Mutations in a nanobody designed against a Streptomycetaceae recombinase domain protein

Target sequence: MNHKTSVAYGYMRVFCDVTSQQVLAMEARIHRFAQVERLQLVSIYNEFVNGDQSVFNDLVTEVKRASAEVVIVPSLRHFSRNGLLQSLMLSRLEDAAGVEVLTLKEDGADREVPQ

Starting nanobody (VHH) sequence: EVQLQASGGGLVQAGGSLRLSCAASGRTFSKYGVAWFRQAPGKEREFVTAISAKGRFTSYTDSVKGRFTISRDNAKNTVYLEMNSLKPEDTAVYYCATNRVFNYEYYSRPEEYDYWGQGTQVTVSS

Co-folded model of the target and the binder:
């Protein structure tokens, strides 16, 4: 019986005040997740321009081409801070290849009281 | 909006088995992560198990590992919790909860779930 390793991609937005060390730490968390879950992590797509989606659009194309199964993001704010846009971006990934989108720990979020 | 209904609870002797179901209406469940929590009288709600939207990722609290199995049938829009070798300490109201995106590191926190079902009572007699 042949088993294929599930193909995964990462996506993260590099916010303007995030240091190189913080970016590397988050990438290391994505790599560690993929290793633990025995996923073939092909690449982590980084979006640098605030409000831009050009790298995300490239990710959607690549996810479809590769028939990827998993996309890992640090948290949904890496898509957008706008909830409607978050939902649309999630749907675009899921519709492209039936991917399962997963989040990790949301950095700096101590949510004591809901908004 | 997702409306959840948990069912399948009841009274069972220690060592027995039950199967809980969590069914959704109004939206397809296949894009949602699901977790089971339980709350015994006088205790805080505690995490039991969770499953990601496609079932690739599952987790269990230590006290139920090997005895409970979470599964899903997305064609039937239903998540199941099979509980075997039940113990009196498993007595609780069991709640299913769902979120749009499965959080791999925070799946055990109730705050990560947007929609909650009504609970179903599980009582395990000694």
């Amino acid at each position: 019986m042949n088993h294929k390793t599930s193909v995964a991609y990462g996506y993260m937005r590099v916010f303007c005040d995030v240091t190189s060390q913080q970016v590397l730490a988050m990438e290391a968390r994505i790599h560690r997740f993929a290793q633990v879950e025995r996923l073939q992590l092909v690449s982590i797509y980084n979006e640098f321009v605030n409000g831009d989606q050009s790298v995300f659009n490239d990710l959607v194309t690549e996810v479809k081409r590769a028939s990827a199964e998993v996309v890992i993001v640090p948290s949904l704010r890496h898509f957008s801070r706008n909830g409607l846009l978050q939902s649309l971006m999630l749907s675009r990934l899921e519709d492209a290849a039936g991917v399962e989108v997963l989040t990790l720990k949301e950095d700096g979020a101590d949510r004591e009281v809901p908004q | 909006e997702v409306q959840l209904q948990a069912s399948g609870g009841g009274l069972v002797q220690a060592g027995g088995s039950l199967r809980l179901s969590c069914a959704a209406s109004g939206r397809t469940f296949s894009k949602y992560g699901v977790a089971w929590f339980r709350q015994a009288p006088g205790k805080e709600r505690e995490f039991v198990t969770a499953i990601s939207a496609k079932g690739r990722f599952t987790s269990y609290t230590d006290s139920v590992k090997g005895r409970f199995t979470i599964s899903r049938d997305n064609a039937k829009n239903t998540v199941y919790l099979e509980m075997n070798s039940l113990k009196p300490e498993d007595t609780a109201v069991y709640y299913c909860a769902t979120n749009r995106v499965f959080n791999y590191e925070y799946y055990s926190r109730p705050e990560e779930y947007d929609y909650w079902g009504q609970g179903t009572q599980v009582t395990v007699s000694s």

The target is a resolvase/invertase-type recombinase catalytic domain-containing protein from Streptomycetaceae. The site centres on its strand from Glu100 to Thr103, flanked by helices bearing Arg29, Phe33, Glu37, Leu76, Leu90, Glu94 and Asp95. The binder's CDR3 pairs with this strand, CDR2 meets it around Glu100, and CDR1 reaches the acidic pair Glu94 and Asp95. Numbering is sequential along each chain, not by an antibody scheme.

Every structure and outcome here is computed rather than measured. Each trial mutates the template, the best design so far, which is replaced only when a variant improves on it.

Trial 1 changes Arg56 to Tyr and Glu105 to Tyr, and predicted affinity falls sharply. In the template, Arg56 hydrogen-bonds to target Ser6 and Glu105 forms a salt bridge with target Arg29. The variant cannot be placed reliably, so a poor fit of rings at these polar contacts is only an inference.

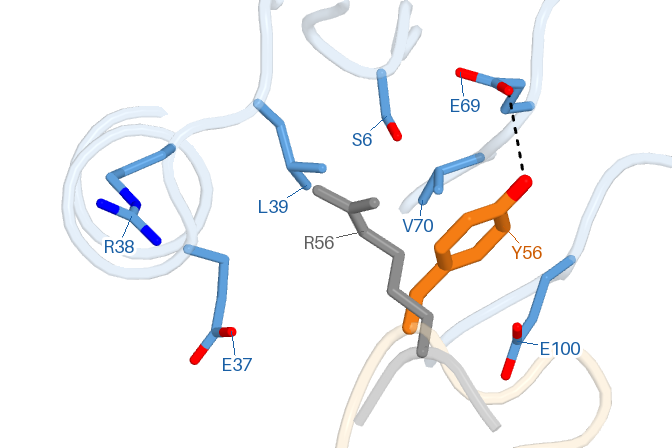
Arg56 to Tyr near target Ser6, Glu37 and Glu69, with the old side chain gray, the new one orange and target residues blue. These views use one predicted model apiece and draw its polar contacts as dashes; some don't hold up in repeat predictions, and the text doesn't count them.

In trial 2, with Phe57 to Met and Arg100 to Asn, the modelled hold on the target is far looser. The template's Phe57 rests against target Phe33, Glu37 and Leu102, while its Arg100 pairs with target Glu94. No dependable pose emerges, and losing either the ring or the charge could be responsible.

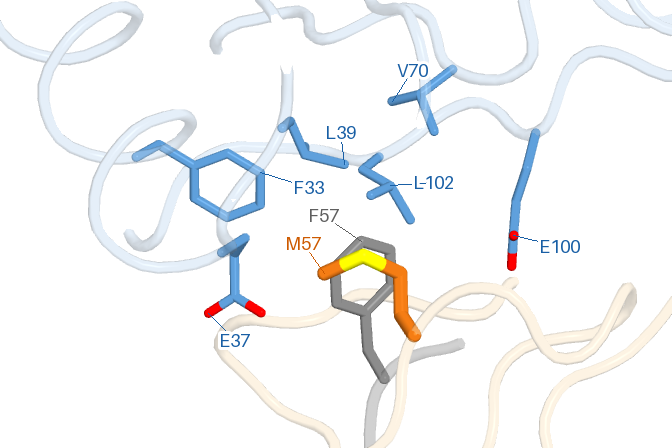
Phe57 to Met near target Phe33, Glu37 and Leu102.

Trial 3, Arg100 to Tyr with Asn103 to Ser, is predicted to give a poorer binder. The new contacts are uncertain, but tyrosine cannot keep the salt bridge to target Glu94, and serine may be too short for the hydrogen bond to target Thr103.

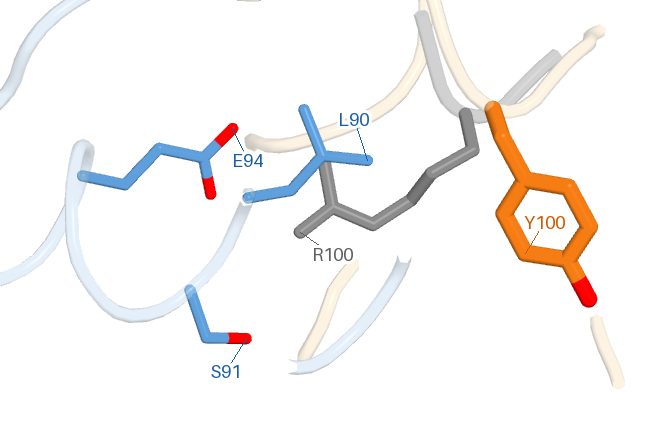
Arg100 to Tyr near target Leu90, Ser91 and Glu94.

With Gly55 to Gln and Asn103 to Phe, the trial 4 variant is expected to bind more loosely. The template's Gly55 only grazes target Glu100, though its flexibility may serve the CDR2 turn. Phenylalanine lacks the amide that bonds to target Thr103. Without a settled pose, neither explanation can be confirmed.

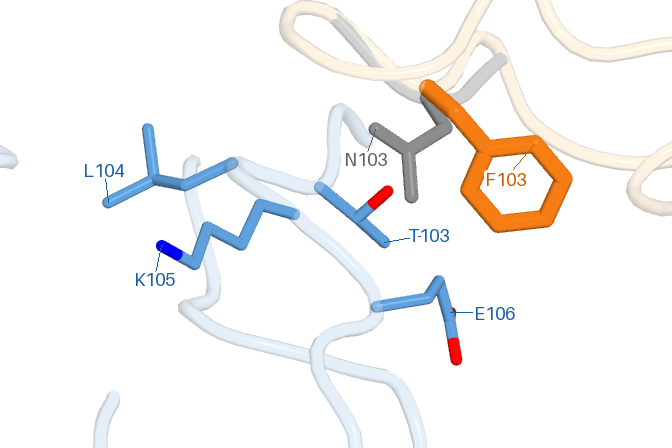
Asn103 to Phe beside target Thr103 through Glu106.

In trial 5, Tyr104 to His and Tyr106 to Glu render the binder less potent in the prediction. Histidine keeps the hydrogen bonds to target Glu37 and the Thr103 backbone and still touches Phe33, but loses packing against Glu37 and Leu104. The new glutamate stays against target Lys105 and adds a hydrogen bond to the target's Glu106 backbone. The lost packing may outweigh that gain.

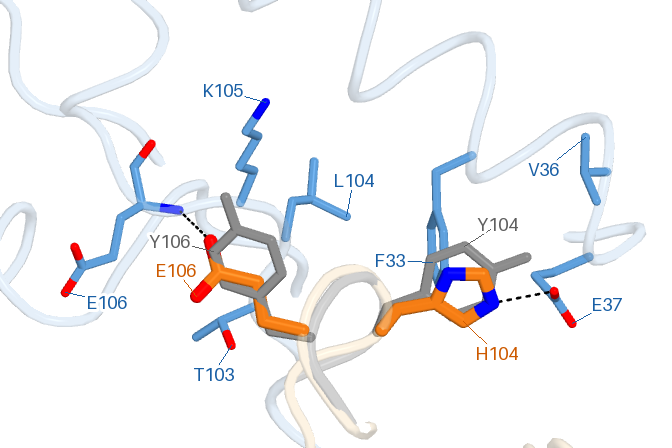
Tyr104 to His and Tyr106 to Glu near target Phe33, Glu37, Leu104 and Lys105.

Trial 6 combines Lys31 to Arg, Tyr104 to Val and Glu105 to Gln, and the computed verdict is beneficial. Arg31 keeps the salt bridges to target Glu94 and Asp95 and adds packing against Glu94. Val104 gives up target Glu37 but retains the backbone bond to Thr103 and nestles among Phe33, Leu104 and now Leu102, a nonpolar patch that plausibly suits it. Gln105 hydrogen-bonds to target Arg29 in place of the earlier salt bridge and packing. No mutation can be credited alone, and all three enter the template.

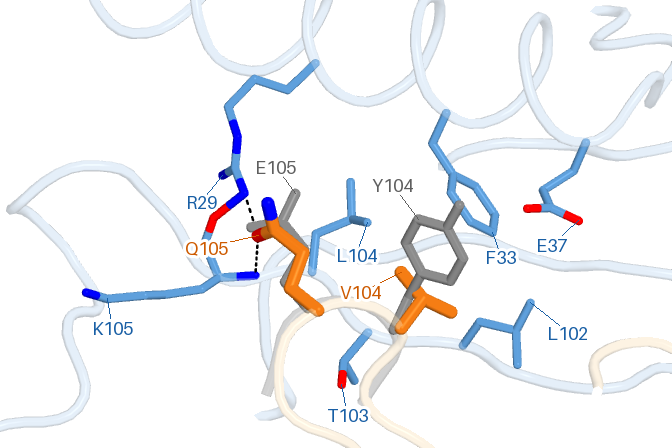
Tyr104 to Val and Glu105 to Gln near target Arg29, Phe33, Leu102 and Leu104.

When the binder carries Arg31 to Leu, Arg56 to Lys and Phe102 to Met in trial 7, predicted affinity drops steeply. Leucine cannot pair with target Glu94 and Asp95. Also at risk are Arg56's bonds to target Ser6 and, in this template, Glu69, along with Phe102's contact with target Leu102. The variant's own contacts are unresolved.

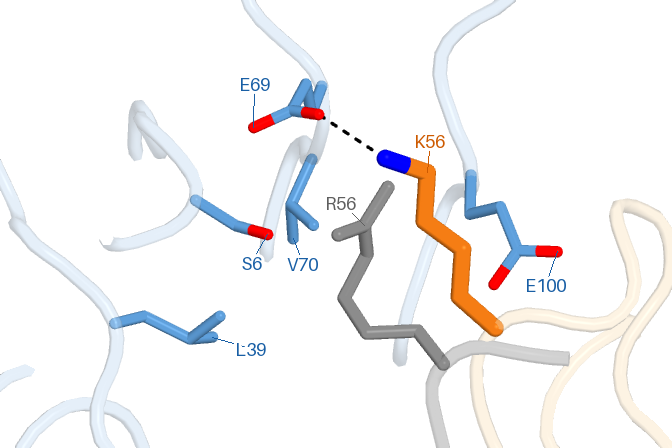
Arg56 to Lys near target Ser6, Leu39 and Glu69.

Trial 8 introduces Ser52 to Ile, Ala53 to Arg and Tyr106 to Phe, and the modelled grip is much looser. The template's Ser52 and the backbone of its Ala53 both hydrogen-bond to target Glu100, while its Tyr106 leans on target Lys105. Larger side chains may crowd the close CDR2 approach, although there is no reliable pose to show it.

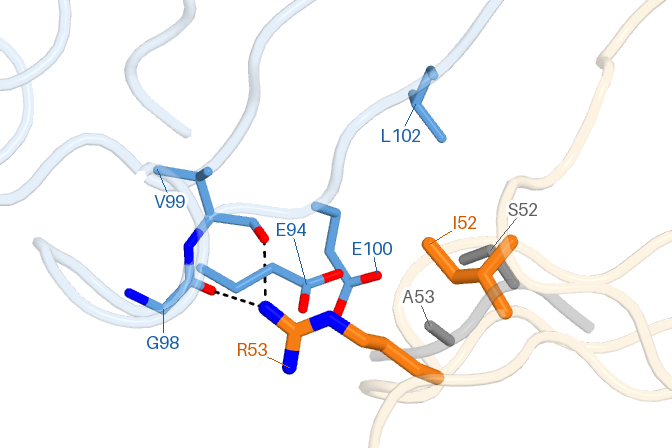
Ala53 to Arg and Ser52 to Ile near target Glu94, Val99 and Glu100.

In trial 9, Ser52 to Trp, Val104 to Ile and Arg109 to Tyr are predicted to leave a far poorer binder. Its placement is uncertain. The template's Arg109 has no persistent contact, so suspicion falls more on a bulky indole beside target Glu100 or an extra carbon against target Phe33, Leu102 and Leu104.

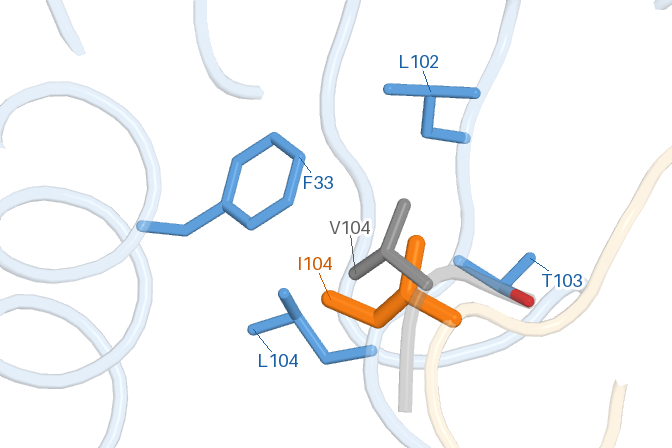
Val104 to Ile near target Phe33, Leu102 and Leu104.

With Lys54 to Glu and Gln105 to Ala, the trial 10 variant is expected to bind much more loosely. The template's Lys54 lies against target Glu100, so an acid there may be repelled, and alanine cannot hydrogen-bond to target Arg29. The model settles on no clear arrangement.

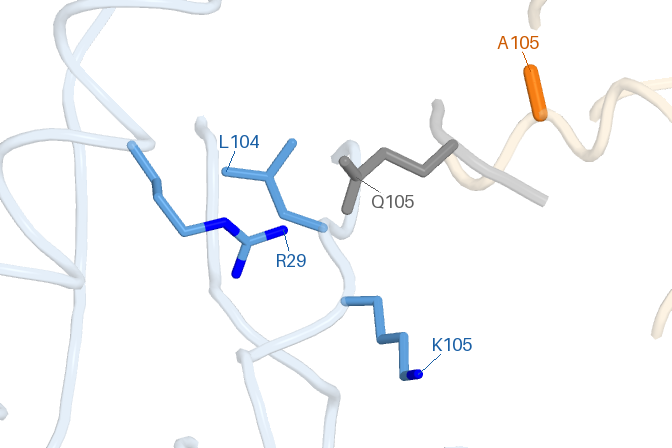
Gln105 to Ala near target Arg29, Leu104 and Lys105, with the variant laid onto the template's pose.

Trial 11 makes Phe57 to His, Phe102 to Ser and Val104 to Phe, rendering the binder far less potent in the model. In the template these positions together cover target Phe33, Leu102 and Leu104. The new geometry is undetermined, but two substitutions reduce nonpolar surface and the third may fit poorly where valine sits.

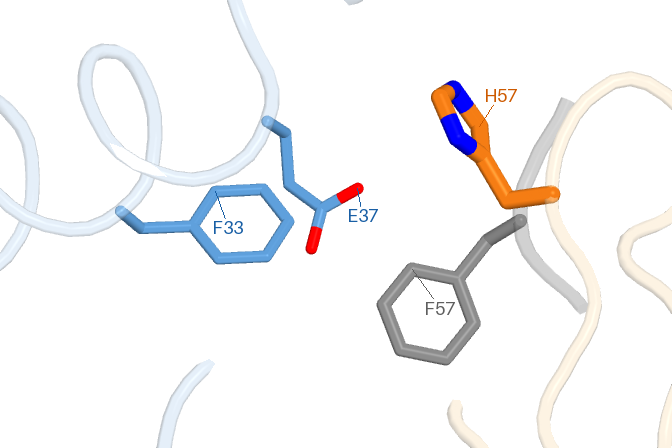
Phe57 to His near target Phe33 and Glu37, with the variant superposed on the template's pose.

For trial 12, Phe102 to Tyr, Asn103 to Arg and Val104 to Ile, the computed verdict is strongly detrimental. All three template residues hydrogen-bond to target Thr103, the outer two through their backbones. Enlarging them together may disturb this pairing, though no trustworthy pose results. Isoleucine at 104 again appears only in company, so its own effect is unknown.

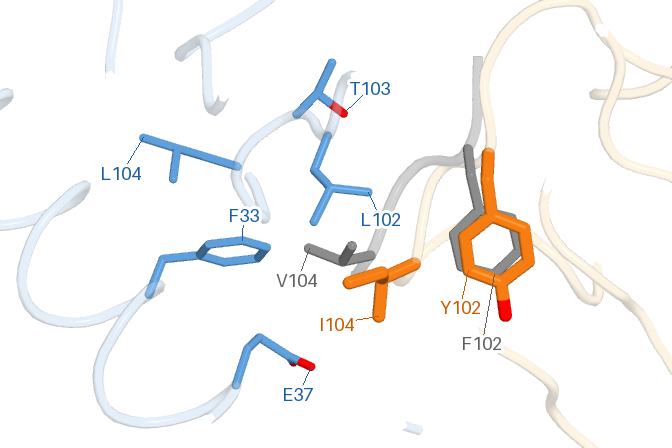
Val104 to Ile and Phe102 to Tyr near target Phe33, Leu102 and Thr103.

Trial 13 changes Asn99 to Gln and Glu111 to Lys, and predicted affinity rises. Neither position touches the target steadily before or after, so direct contacts do not explain the result. A more positive CDR3 may suit this acid-rich site, or the loop may be better supported. Both mutations join the template.

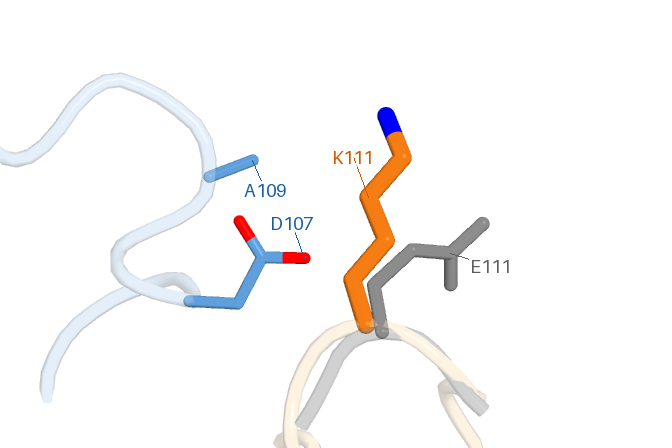
Glu111 to Lys with target Asp107 and Ala109.

In trial 14, with Val101 to Trp, Asn103 to Gln and Arg109 to Asn, the modelled hold is far looser. Binder Val101 sits among target Leu76, Leu90, Val101, Leu102 and Thr103, where tryptophan probably lacks room. In this template Asn103 bonds to the backbone of target Lys105, and Arg109 pairs with target Glu106. Those links may also suffer, but the variant has no well-defined position.

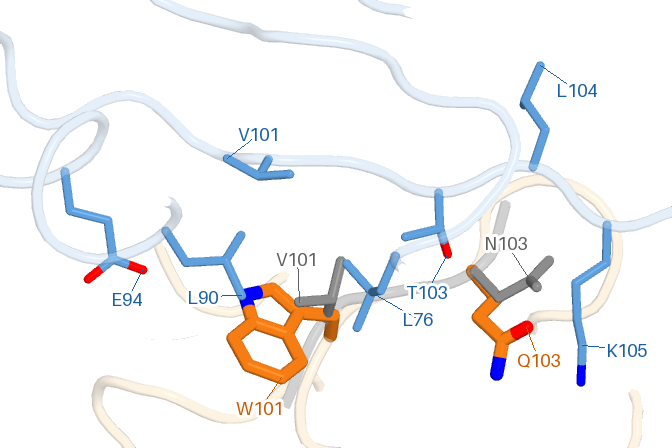
Val101 to Trp and Asn103 to Gln near target Leu76, Leu90, Thr103 and Lys105.

Trial 15, Ser52 to Asn with Arg109 to Lys, is predicted to give a better binder. Asn52 keeps the hydrogen bond to target Glu100 and adds packing against it, and binder Lys54 gains contact with target Glu69. Lys109 loses the salt bridge to target Glu106, which binder Lys111 now engages. A snugger CDR2 is a plausible cause, though the mutations are not separated. Both are carried forward.

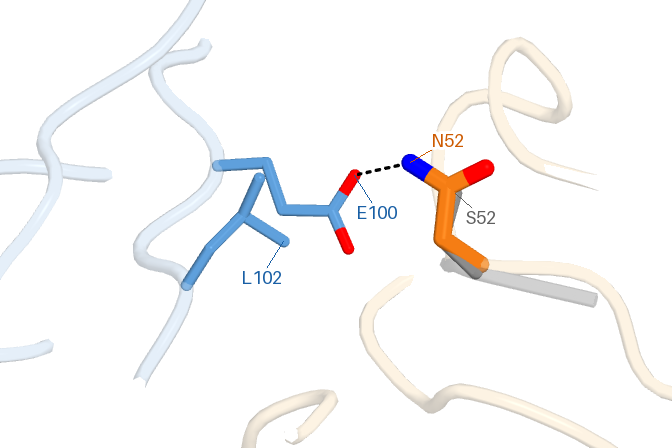
Ser52 to Asn near target Glu100 and Leu102.

With Arg56 to Asp, Arg100 to Phe and Lys111 to His, the trial 16 variant is expected to bind far more loosely. In the template, Arg56 contacts target Ser6, Leu39 and the Glu37 backbone, Arg100 lies on target Leu90 while pairing with Glu94, and Lys111 pairs with target Glu106. No convincing complex forms in the model, perhaps because so much positive charge is withdrawn from an acidic surface.

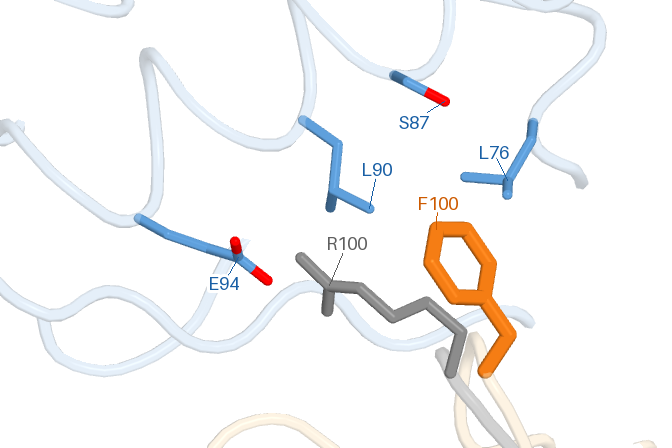
Arg100 to Phe near target Leu76, Leu90 and Glu94, with the variant laid onto the template's pose.

In trial 17, Asn52 to Arg and Lys54 to His make the binder much less potent in the prediction. Both template residues engage target Glu100, and Lys54 also reaches target Glu69, Val99 and the Gly98 backbone. The replacements cannot be located with confidence, but arginine may be too long, while histidine lacks lysine's reach and dependable charge.

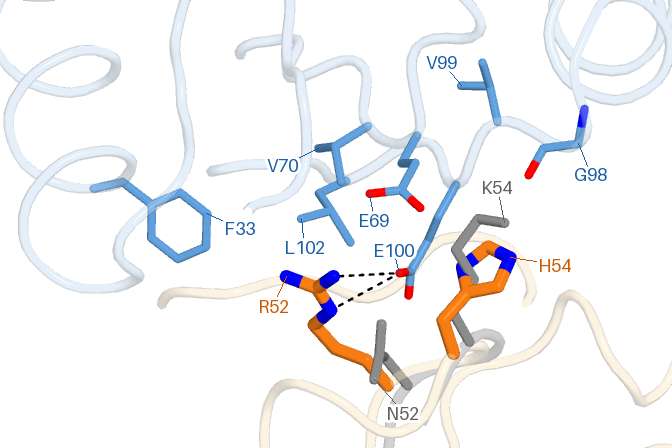
Lys54 to His and Asn52 to Arg near target Glu69, Gly98 and Glu100.

The best design overall is that of trial 15, carrying Lys31 to Arg, Ser52 to Asn, Asn99 to Gln, Tyr104 to Val, Glu105 to Gln, Arg109 to Lys and Glu111 to Lys. It is predicted to bind far better than the starting nanobody, and its interface is modelled with confidence.

Final sequence: EVQLQASGGGLVQAGGSLRLSCAASGRTFSRYGVAWFRQAPGKEREFVTAINAKGRFTSYTDSVKGRFTISRDNAKNTVYLEMNSLKPEDTAVYYCATQRVFNVQYYSKPKEYDYWGQGTQVTVSS

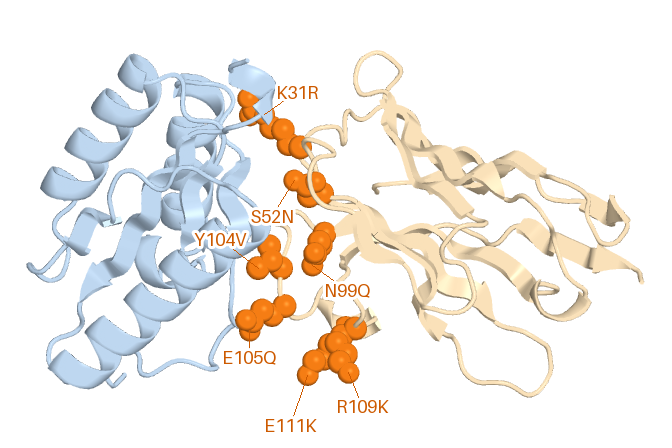
The whole final complex, with the target pale blue, the binder pale orange and side chains that differ from the start as orange spheres.

The predictions favor a binder whose CDR3 pairs with the backbone of target Thr103 through positions 102 and 104. Compact nonpolar valines at 101 and 104 and phenylalanine at 102 cover the neighbouring hydrophobic surface, while amides at 103 and 105 hydrogen-bond to target Thr103 and Arg29. In CDR2 they favor a small polar residue at 52 and alanine at 53 beside target Glu100, with Phe57 retained. Basic side chains surround this core: binder Arg31 and Arg100 at the target's Glu94 and Asp95 patch, Lys54 near target Glu69 and Glu100, Arg56 by target Ser6, and Lys111 opposite target Glu106.

The predictions disfavor variants that put bulk at binder positions 52, 53, 101 or 103, replace the phenylalanines at 57 or 102, or remove positive charge from 31, 54, 56 or 100. Because every trial combines mutations, these preferences for individual positions remain inferences.